# Designing a minibinder against an arsenate reductase-like protein

A proline in an exposed loop is the landmark of this site on the arsenate reductase-like glutaredoxin family protein from Negativicoccus succinicivorans. Every structure here is computed, and every verdict on binding is a prediction from a modelled interface rather than a measurement.

Target sequence: MIQIIGTKKNRATQHALRFFKERRITFQWRDLTEKGLSRGELENIRSRLKTLPLDRESKAFRAAVRPGESFDPLTLALQEPLVLELPIVRTKTQVASGMAPERWQEMAREEAK

Starting binder, 73 residues: SEALEAFLAGLSEEQKEEYQRNMNIVLEGLNRLDDKDEDEELSEEDKAVKAEYDRSWSILMKLAGYAEEGEQQ

The two are predicted to dock like this:
């Protein structure tokens, strides 16, 4: 099962949705404007990627963090998931963040098995 | 917060002025562009606001030391 996490207005998320739709690959869609991420979901993402992928240029990050302030990435993403580098694409074994079409292709092949 | 206060206290007077100037620009841009979507076409006036906002954010991130992701050796 492929899960795509993002927002409908994020361009990279739009690319991921199109990528899997065009290939007729079933996926679960998570709209972060409707439902955030649990701590367990964020810990899985961090574990697979070895870091919690933040988009420090995003409007959400700029609104949530004053330059010079310290913050815990996990706590920040729990409160404001739009600070993440979107989309997050997950399978049982893999996670990708951001515009990552080569990774999406690998994930599509894994799910075809 | 305590980390933010320590950071600001460590700035020179010139750096404090630069921080405040650019922070005001960022806050204005956030407020002005709050209801705009990422894929929404901006007016020419809003494009100029966004360009200034993006530039000021980059200045602030460099000043605060977040530029490590943007600095290449």
């Amino acid at each position: 099962m492929i899960q795509i996490i993002g927002t409908k207005k994020n361009r990279a998320t739009q690319h991921a949705l199109r990528f899997f739709k065009e290939r007729r690959i079933t996926f679960q869609w998570r709209d972060l404007t409707e439902k955030g991420l649990s701590r367990g979901e964020l810990e899985n993402i961090r574990s697979r990627l070895k870091t919690l992928p933040l988009d420090r240029e995003s409007k959400a990050f700029r609104a949530a963090v004053r330059p010079g302030e310290s913050f815990d990435p996990l706590t920040l993403a729990l409160q404001e998931p739009l600070v993440l580098e979107l989309p997050i694409v997950r399978t049982k074994t893999q996670v990708a963040s951001g515009m990552a079409p080569e990774r999406w292709q690998e994930m599509a092949r894994e799910e075809a098995k | 917060s305590e980390a933010l206060e320590a950071f600001l206290a460590g700035l020179s007077e010139e750096q404090k002025e630069e921080y405040q100037r650019n922070m005001n620009i960022v806050l204005e841009g956030l407020n002005r562009l709050d209801d705009k979507d990422e894929d929404e076409e901006l007016s020419e006036e809003d494009k100029a606001v966004k360009a200034e906002y993006d530039r000021s954010w980059s200045i602030l991130m460099k000043l605060a030391g977040y530029a490590e992701e943007g600095e290449q050796q």

The binder's three helices meet the target around P67 and nearby F61 and R62, while an acidic binder loop reaches target K9 and N10. Each step mutates the incumbent, the best design so far.

## Step 1: W57->L

Problem: How does the binder fare with W57->L in helix 3?

Solution: It ranks far worse. The tryptophan lies against target F61, R62 and P67 and hydrogen-bonds to the backbone of target R56. With leucine, no reliable binding mode emerges, probably because it has neither the broad ring nor its NH donor.

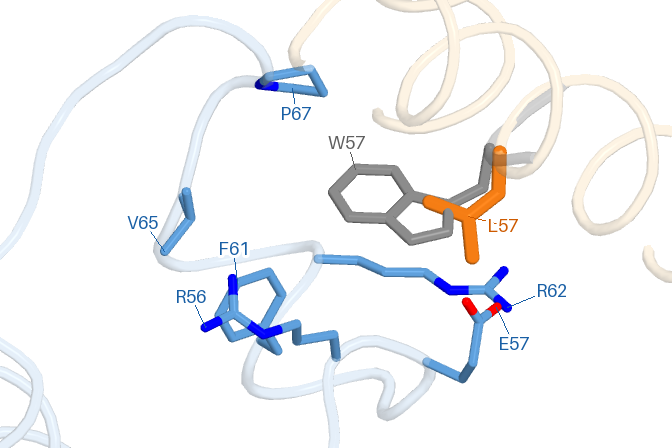
Binder W57->L, with the old side chain gray, the new one orange, and target residues including R56, F61, R62 and P67 blue. Each close-up shows one of several predicted models, with close polar atoms joined by dashes; the text follows the consensus of the predictions, so the two can differ.

## Step 2: W57->E

Problem: What happens when W57->E puts an acid at that position?

Solution: Predicted affinity falls steeply, and the binder cannot be placed with confidence. Glutamate might seem suited to target R56 and R62, but its charge apparently cannot replace the ring's packing and hydrogen bond.

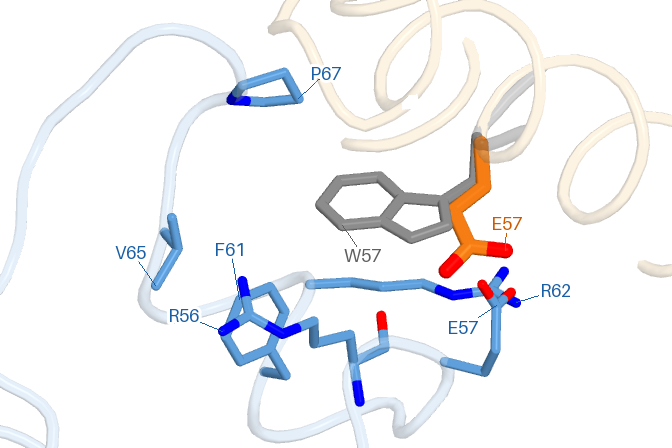
Binder W57->E beside target R56, F61, R62 and P67.

## Step 3: D54->E

Problem: D54->E lengthens an acidic side chain in helix 3. What follows?

Solution: The modelled interaction gets weaker. Aspartate forms a salt bridge with target R62, whereas glutamate only grazes it, and binder L30 loses contact with target A63. Since the charge is unchanged, the bridge seems to depend on geometry.

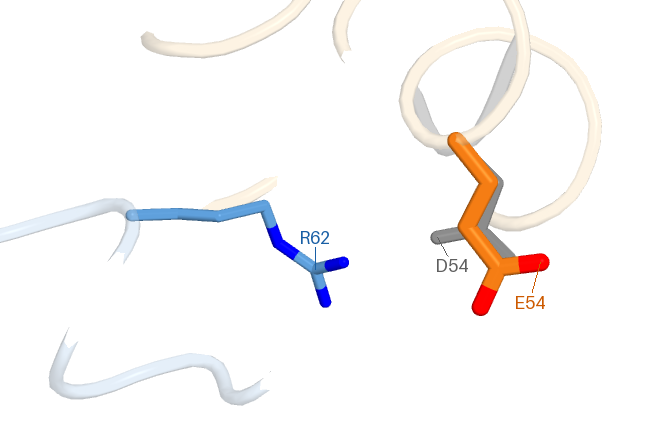
Binder D54->E with target R62.

## Step 4: L60->K

Problem: What is the effect of a positive charge in helix 3, through L60->K?

Solution: The variant ranks far worse. Leucine rests on target P67, but with lysine the binder sits differently, forming a salt bridge with target E80 and a hydrogen bond to the backbone of target Q79. A charge probably suits the nonpolar proline ring poorly, and the new contacts do not compensate.

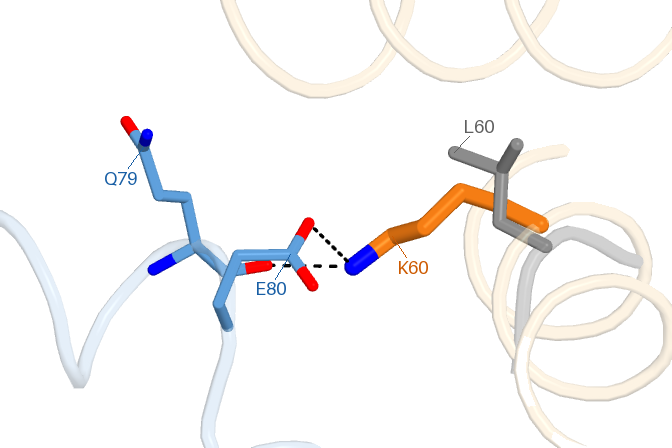
Binder L60->K with target Q79 and E80.

## Step 5: Y19->L/L60->K

Problem: Where does Y19->L/L60->K, spanning helices 2 and 3, rank?

Solution: It ranks far worse, with no dependable arrangement on the target. Both original residues touch target P67, and the tyrosine also hydrogen-bonds to its backbone, which a leucine side chain cannot do. L60->K is already damaging alone, so the cost of Y19->L is unknown.

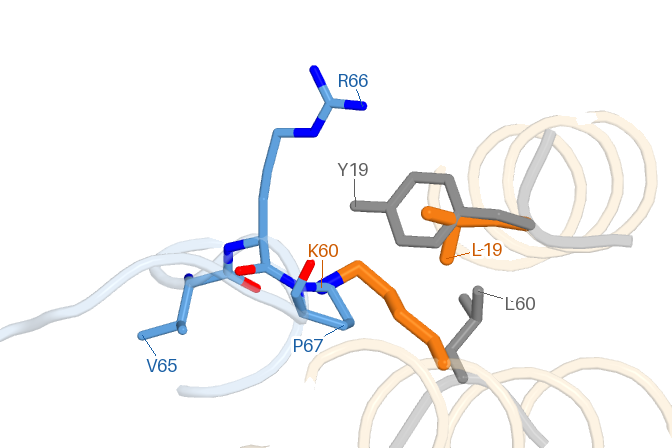
Binder Y19->L/L60->K near target V65, R66 and P67.

## Step 6: D37->E/W57->E

Problem: What comes of D37->E/W57->E, in the acidic loop and helix 3?

Solution: Predicted affinity drops sharply, and no convincing complex forms. In the incumbent, binder D37 makes a salt bridge with target K9. Losing the tryptophan could explain the result by itself, so the longer loop acid cannot be judged.

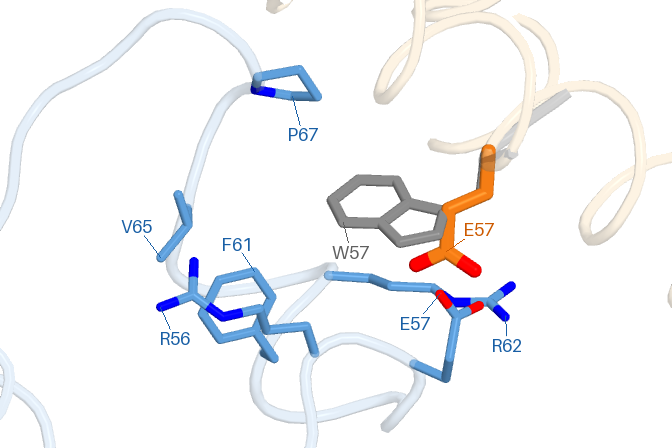
The binder's W57->E mutation among target R56, F61, R62 and P67.

## Step 7: D54->Q

Problem: How does a neutral amide in helix 3, D54->Q, perform?

Solution: The modelled interaction gets much weaker. The salt bridge to target R62 disappears, glutamine finds no lasting partner, and binder L30 again leaves target A63. Similarly sized glutamate costs less, which suggests that charge matters here as well as length.

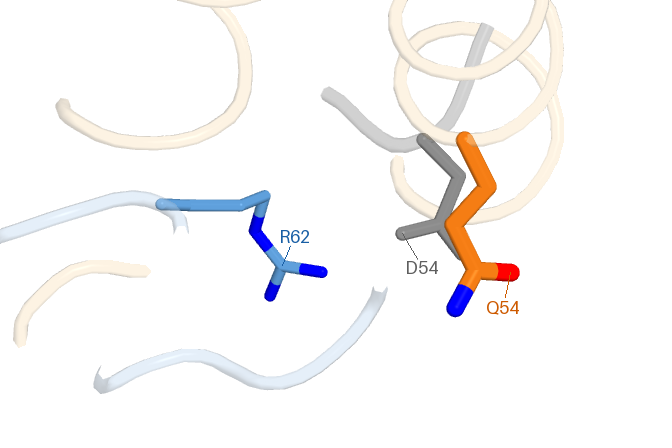
Binder D54->Q with target R62.

## Step 8: E38->M/E69->I

Problem: E38->M/E69->I makes two binder loop positions hydrophobic. What is the result?

Solution: The design ranks worse. Binder E38 touches and hydrogen-bonds to target N10, while methionine holds no stable contact. In the binder's tail, I69 reaches target F71 where the glutamate was unengaged. The polar loss may outweigh the nonpolar gain, though neither mutation is tested alone.

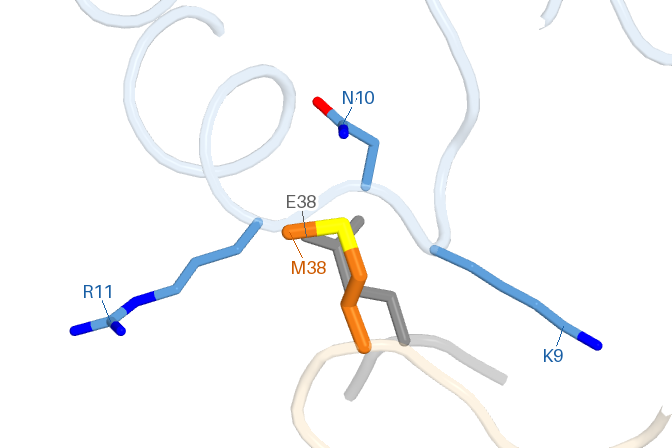
The binder's E38->M mutation near target K9, N10 and R11.

## Step 9: A64->M

Problem: What does A64->M, late in helix 3, do to the ranking?

Solution: The variant ranks far worse, and its placement becomes uncertain. Alanine's methyl group sits directly against target P67, so the much longer methionine probably crowds that loop.

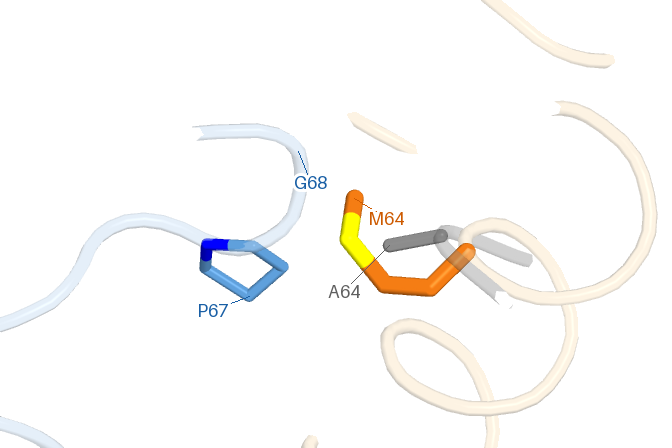
Binder A64->M beside target P67 and G68.

## Step 10: G29->A/A67->S

Problem: How does G29->A/A67->S, in helix 2 and the tail, compare with the incumbent?

Solution: Predicted affinity rises, and this becomes the incumbent, carrying both mutations forward. Binder position 29 makes no consistent target contact before or after. Binder S67, unlike the alanine, hydrogen-bonds through its backbone to target R56.

Elsewhere, binder E38 gains contact with target K59, binder M61 with target F61, and binder Y66 bonds to the backbone of target R66. Binder L30 leaves target R62 and A63, and binder L33 loses its backbone bond to target K59. Alanine may steady the helix and serine may reposition the tail, but the credit cannot be divided.

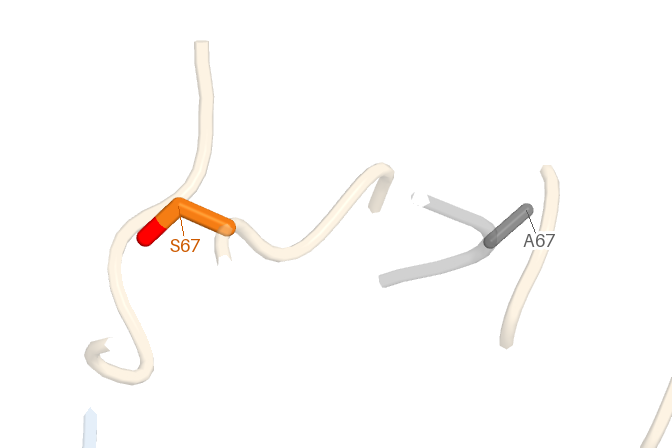
The binder's A67->S mutation, with no target residue near enough to draw.

## Step 11: F7->I

Problem: What happens in helix 1 with F7->I?

Solution: The modelled interaction weakens greatly, leaving no trustworthy binding mode. Phenylalanine covers target G68, whose lack of a side chain exposes the backbone. A flat ring plausibly fits that surface better than shorter, branched isoleucine.

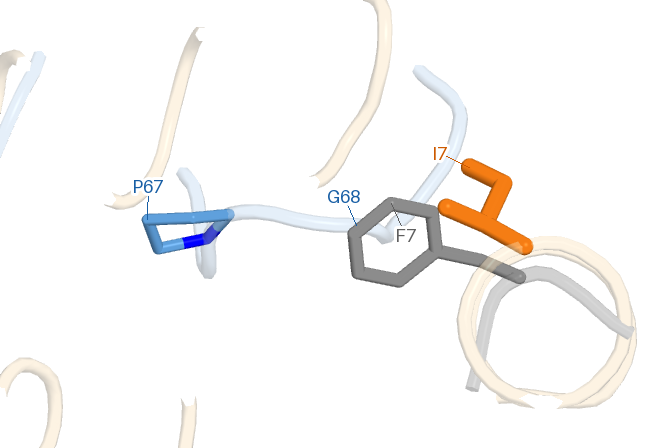
Binder F7->I beside target P67 and G68.

## Step 12: L4->E/W57->I

Problem: How does L4->E/W57->I, in helices 1 and 3, turn out?

Solution: It ranks far worse, with no settled position on the target. Binder L4 lies against target R66, G68 and E69, the last of which might repel a glutamate. Isoleucine lacks the tryptophan ring that spans target F61, R62 and P67. Either mutation, or both, could be responsible.

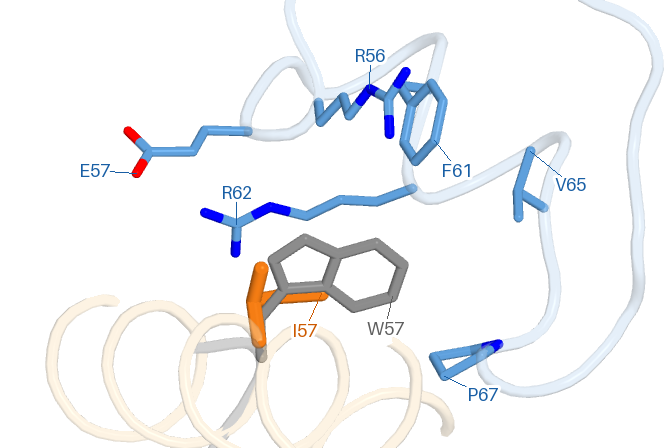
The binder's W57->I mutation with target R56, F61, R62 and P67.

## Step 13: G70->E

Problem: G70->E adds a side chain to the binder's tail. What is the outcome?

Solution: Predicted affinity falls a long way. Glycine shares a backbone-to-backbone hydrogen bond with target F71, while glutamate keeps no regular contact. Binder E68 also releases target R56, and binder Q72 releases target G68. New packing by binder A64 on target P67, and by binder Y66 on target V65 and P67, does not compensate. Glycine may permit a tail shape that glutamate disfavors.

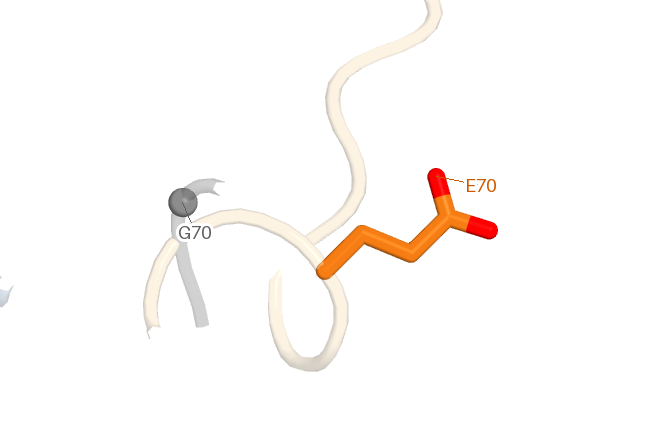
Binder G70->E, with no target residue within drawing range.

## Step 14: D37->N/W57->L

Problem: What does D37->N/W57->L do in the acidic loop and helix 3?

Solution: The design ranks far worse and yields no credible complex. Asparagine lacks the charge that pairs binder D37 with target K9, but any cost is masked by W57->L, which is severe alone in step 1.

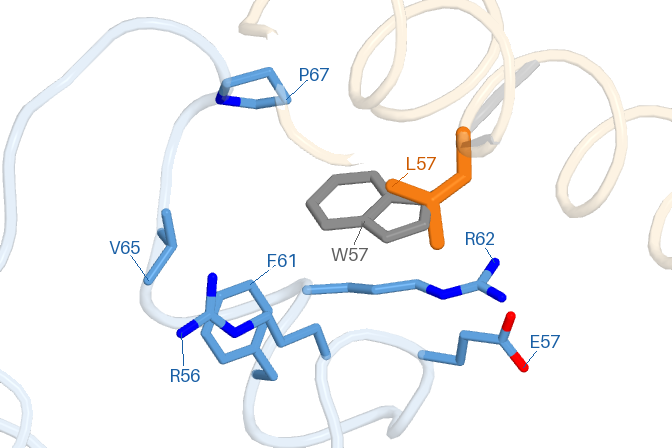
The binder's W57->L mutation near target R56, F61, R62 and P67.

## Step 15: E18->F/W57->L

Problem: E18->F/W57->L adds an aromatic residue to helix 2 and takes one from helix 3. How does it fare?

Solution: The modelled interaction is much weaker, and the docking is unresolved. Binder E18 has no regular target partner, and a ring there evidently cannot replace the one against target F61, R62 and P67.

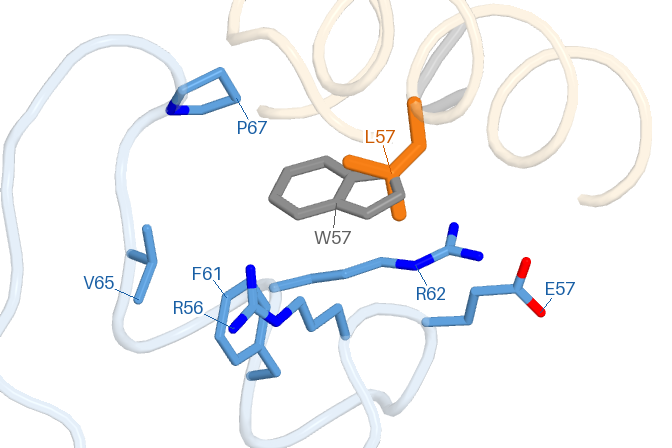
Target R56, F61, R62 and P67 around the binder's W57->L mutation.

## Step 16: L30->M

Problem: What follows from L30->M, a hydrophobic exchange in helix 2?

Solution: The modelled interaction gets stronger, and the mutation joins the incumbent. Leucine has had no steady target contact since step 10, whereas methionine reaches target R62, probably because its longer, flexible chain can lie along the arginine. Binder E38 also meets target S58, and the backbone of binder D39 bonds to target R11. The gain comes despite binder E38 approaching the like-charged target D55.

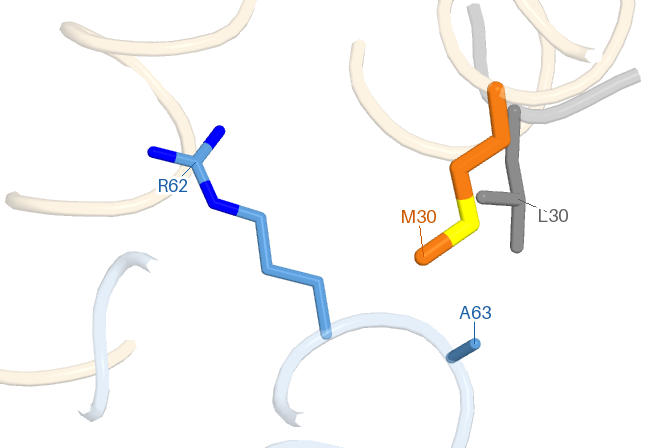
Binder L30->M with target R62 and A63.

## Step 17: W57->L/M61->W

Problem: What if W57->L/M61->W moves the tryptophan one turn along helix 3?

Solution: Predicted affinity plunges, and the binder has no reliable placement. Binder M61 touches target R56 and F61, as binder W57 does, yet a ring at position 61 does not rescue the loss at 57. The effect of M61->W alone is unknown.

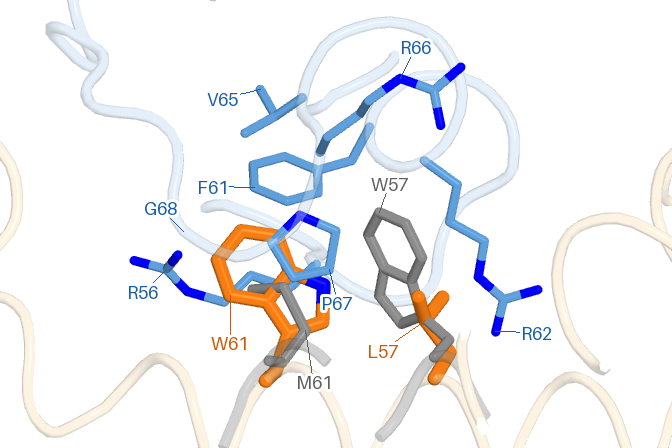
Binder W57->L/M61->W with target R56, F61, R62 and P67.

## Step 18: D39->G/W57->L

Problem: Where does D39->G/W57->L, in the acidic loop and helix 3, stand?

Solution: It ranks far worse, without a well-defined complex. Binder D39 touches target R11 and hydrogen-bonds to it through both backbone and side chain. Glycine removes that side chain, but the missing tryptophan could account for the outcome by itself.

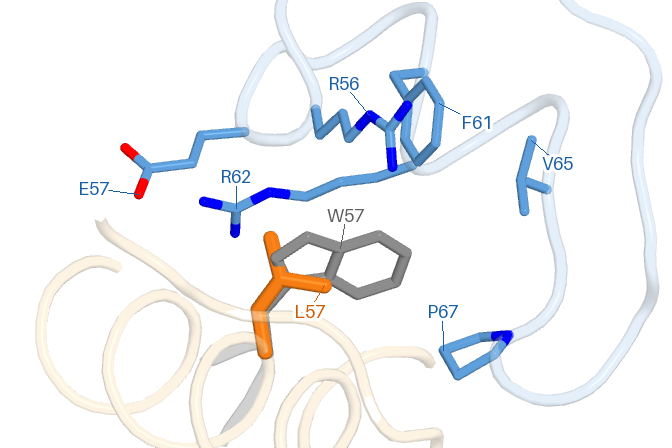
The binder's W57->L mutation alongside target R56, F61, R62 and P67.

## The final design

The best design carries G29->A/L30->M/A67->S. It ranks far better than the start, and its interface is predicted with confidence.

Final sequence: SEALEAFLAGLSEEQKEEYQRNMNIVLEAMNRLDDKDEDEELSEEDKAVKAEYDRSWSILMKLAGYSEEGEQQ

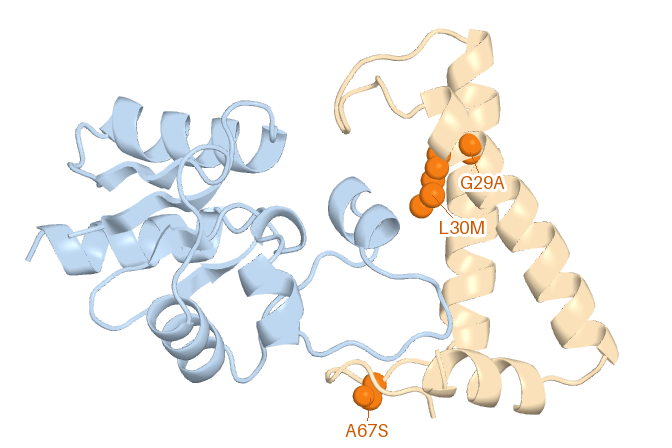
The whole final complex, with the target pale blue, the binder pale orange and the side chains of G29->A/L30->M/A67->S as orange spheres.

## What this target wants from a binder

The predictions favor a close, largely nonpolar fit around target P67 and G68. Binder W57 has the most support, combining broad packing with a backbone hydrogen bond, and every variant lacking it ranks far worse. Aromatic F7 and aliphatic L60 are also preferred in the binder, as is a small residue at 64. Binder L4, Y19 and M23 complete this surface, though none is tested alone.

Target R62 is best served by a short acid at binder 54 and a flexible methionine at 30. The binder's acidic D37, E38 and D39 meet target K9, K59 and R11, with their individual worth unresolved. The models also favor binder A29 and S67 as a pair, and glycine at 70 in a tail that bonds through its backbone.

The changes to avoid in the binder, on these predictions, are replacing the rings at 7 and 57, putting lysine at 60, adding bulk at 64, lengthening or neutralizing D54, placing glutamate at 70, and making 38 and 69 hydrophobic together.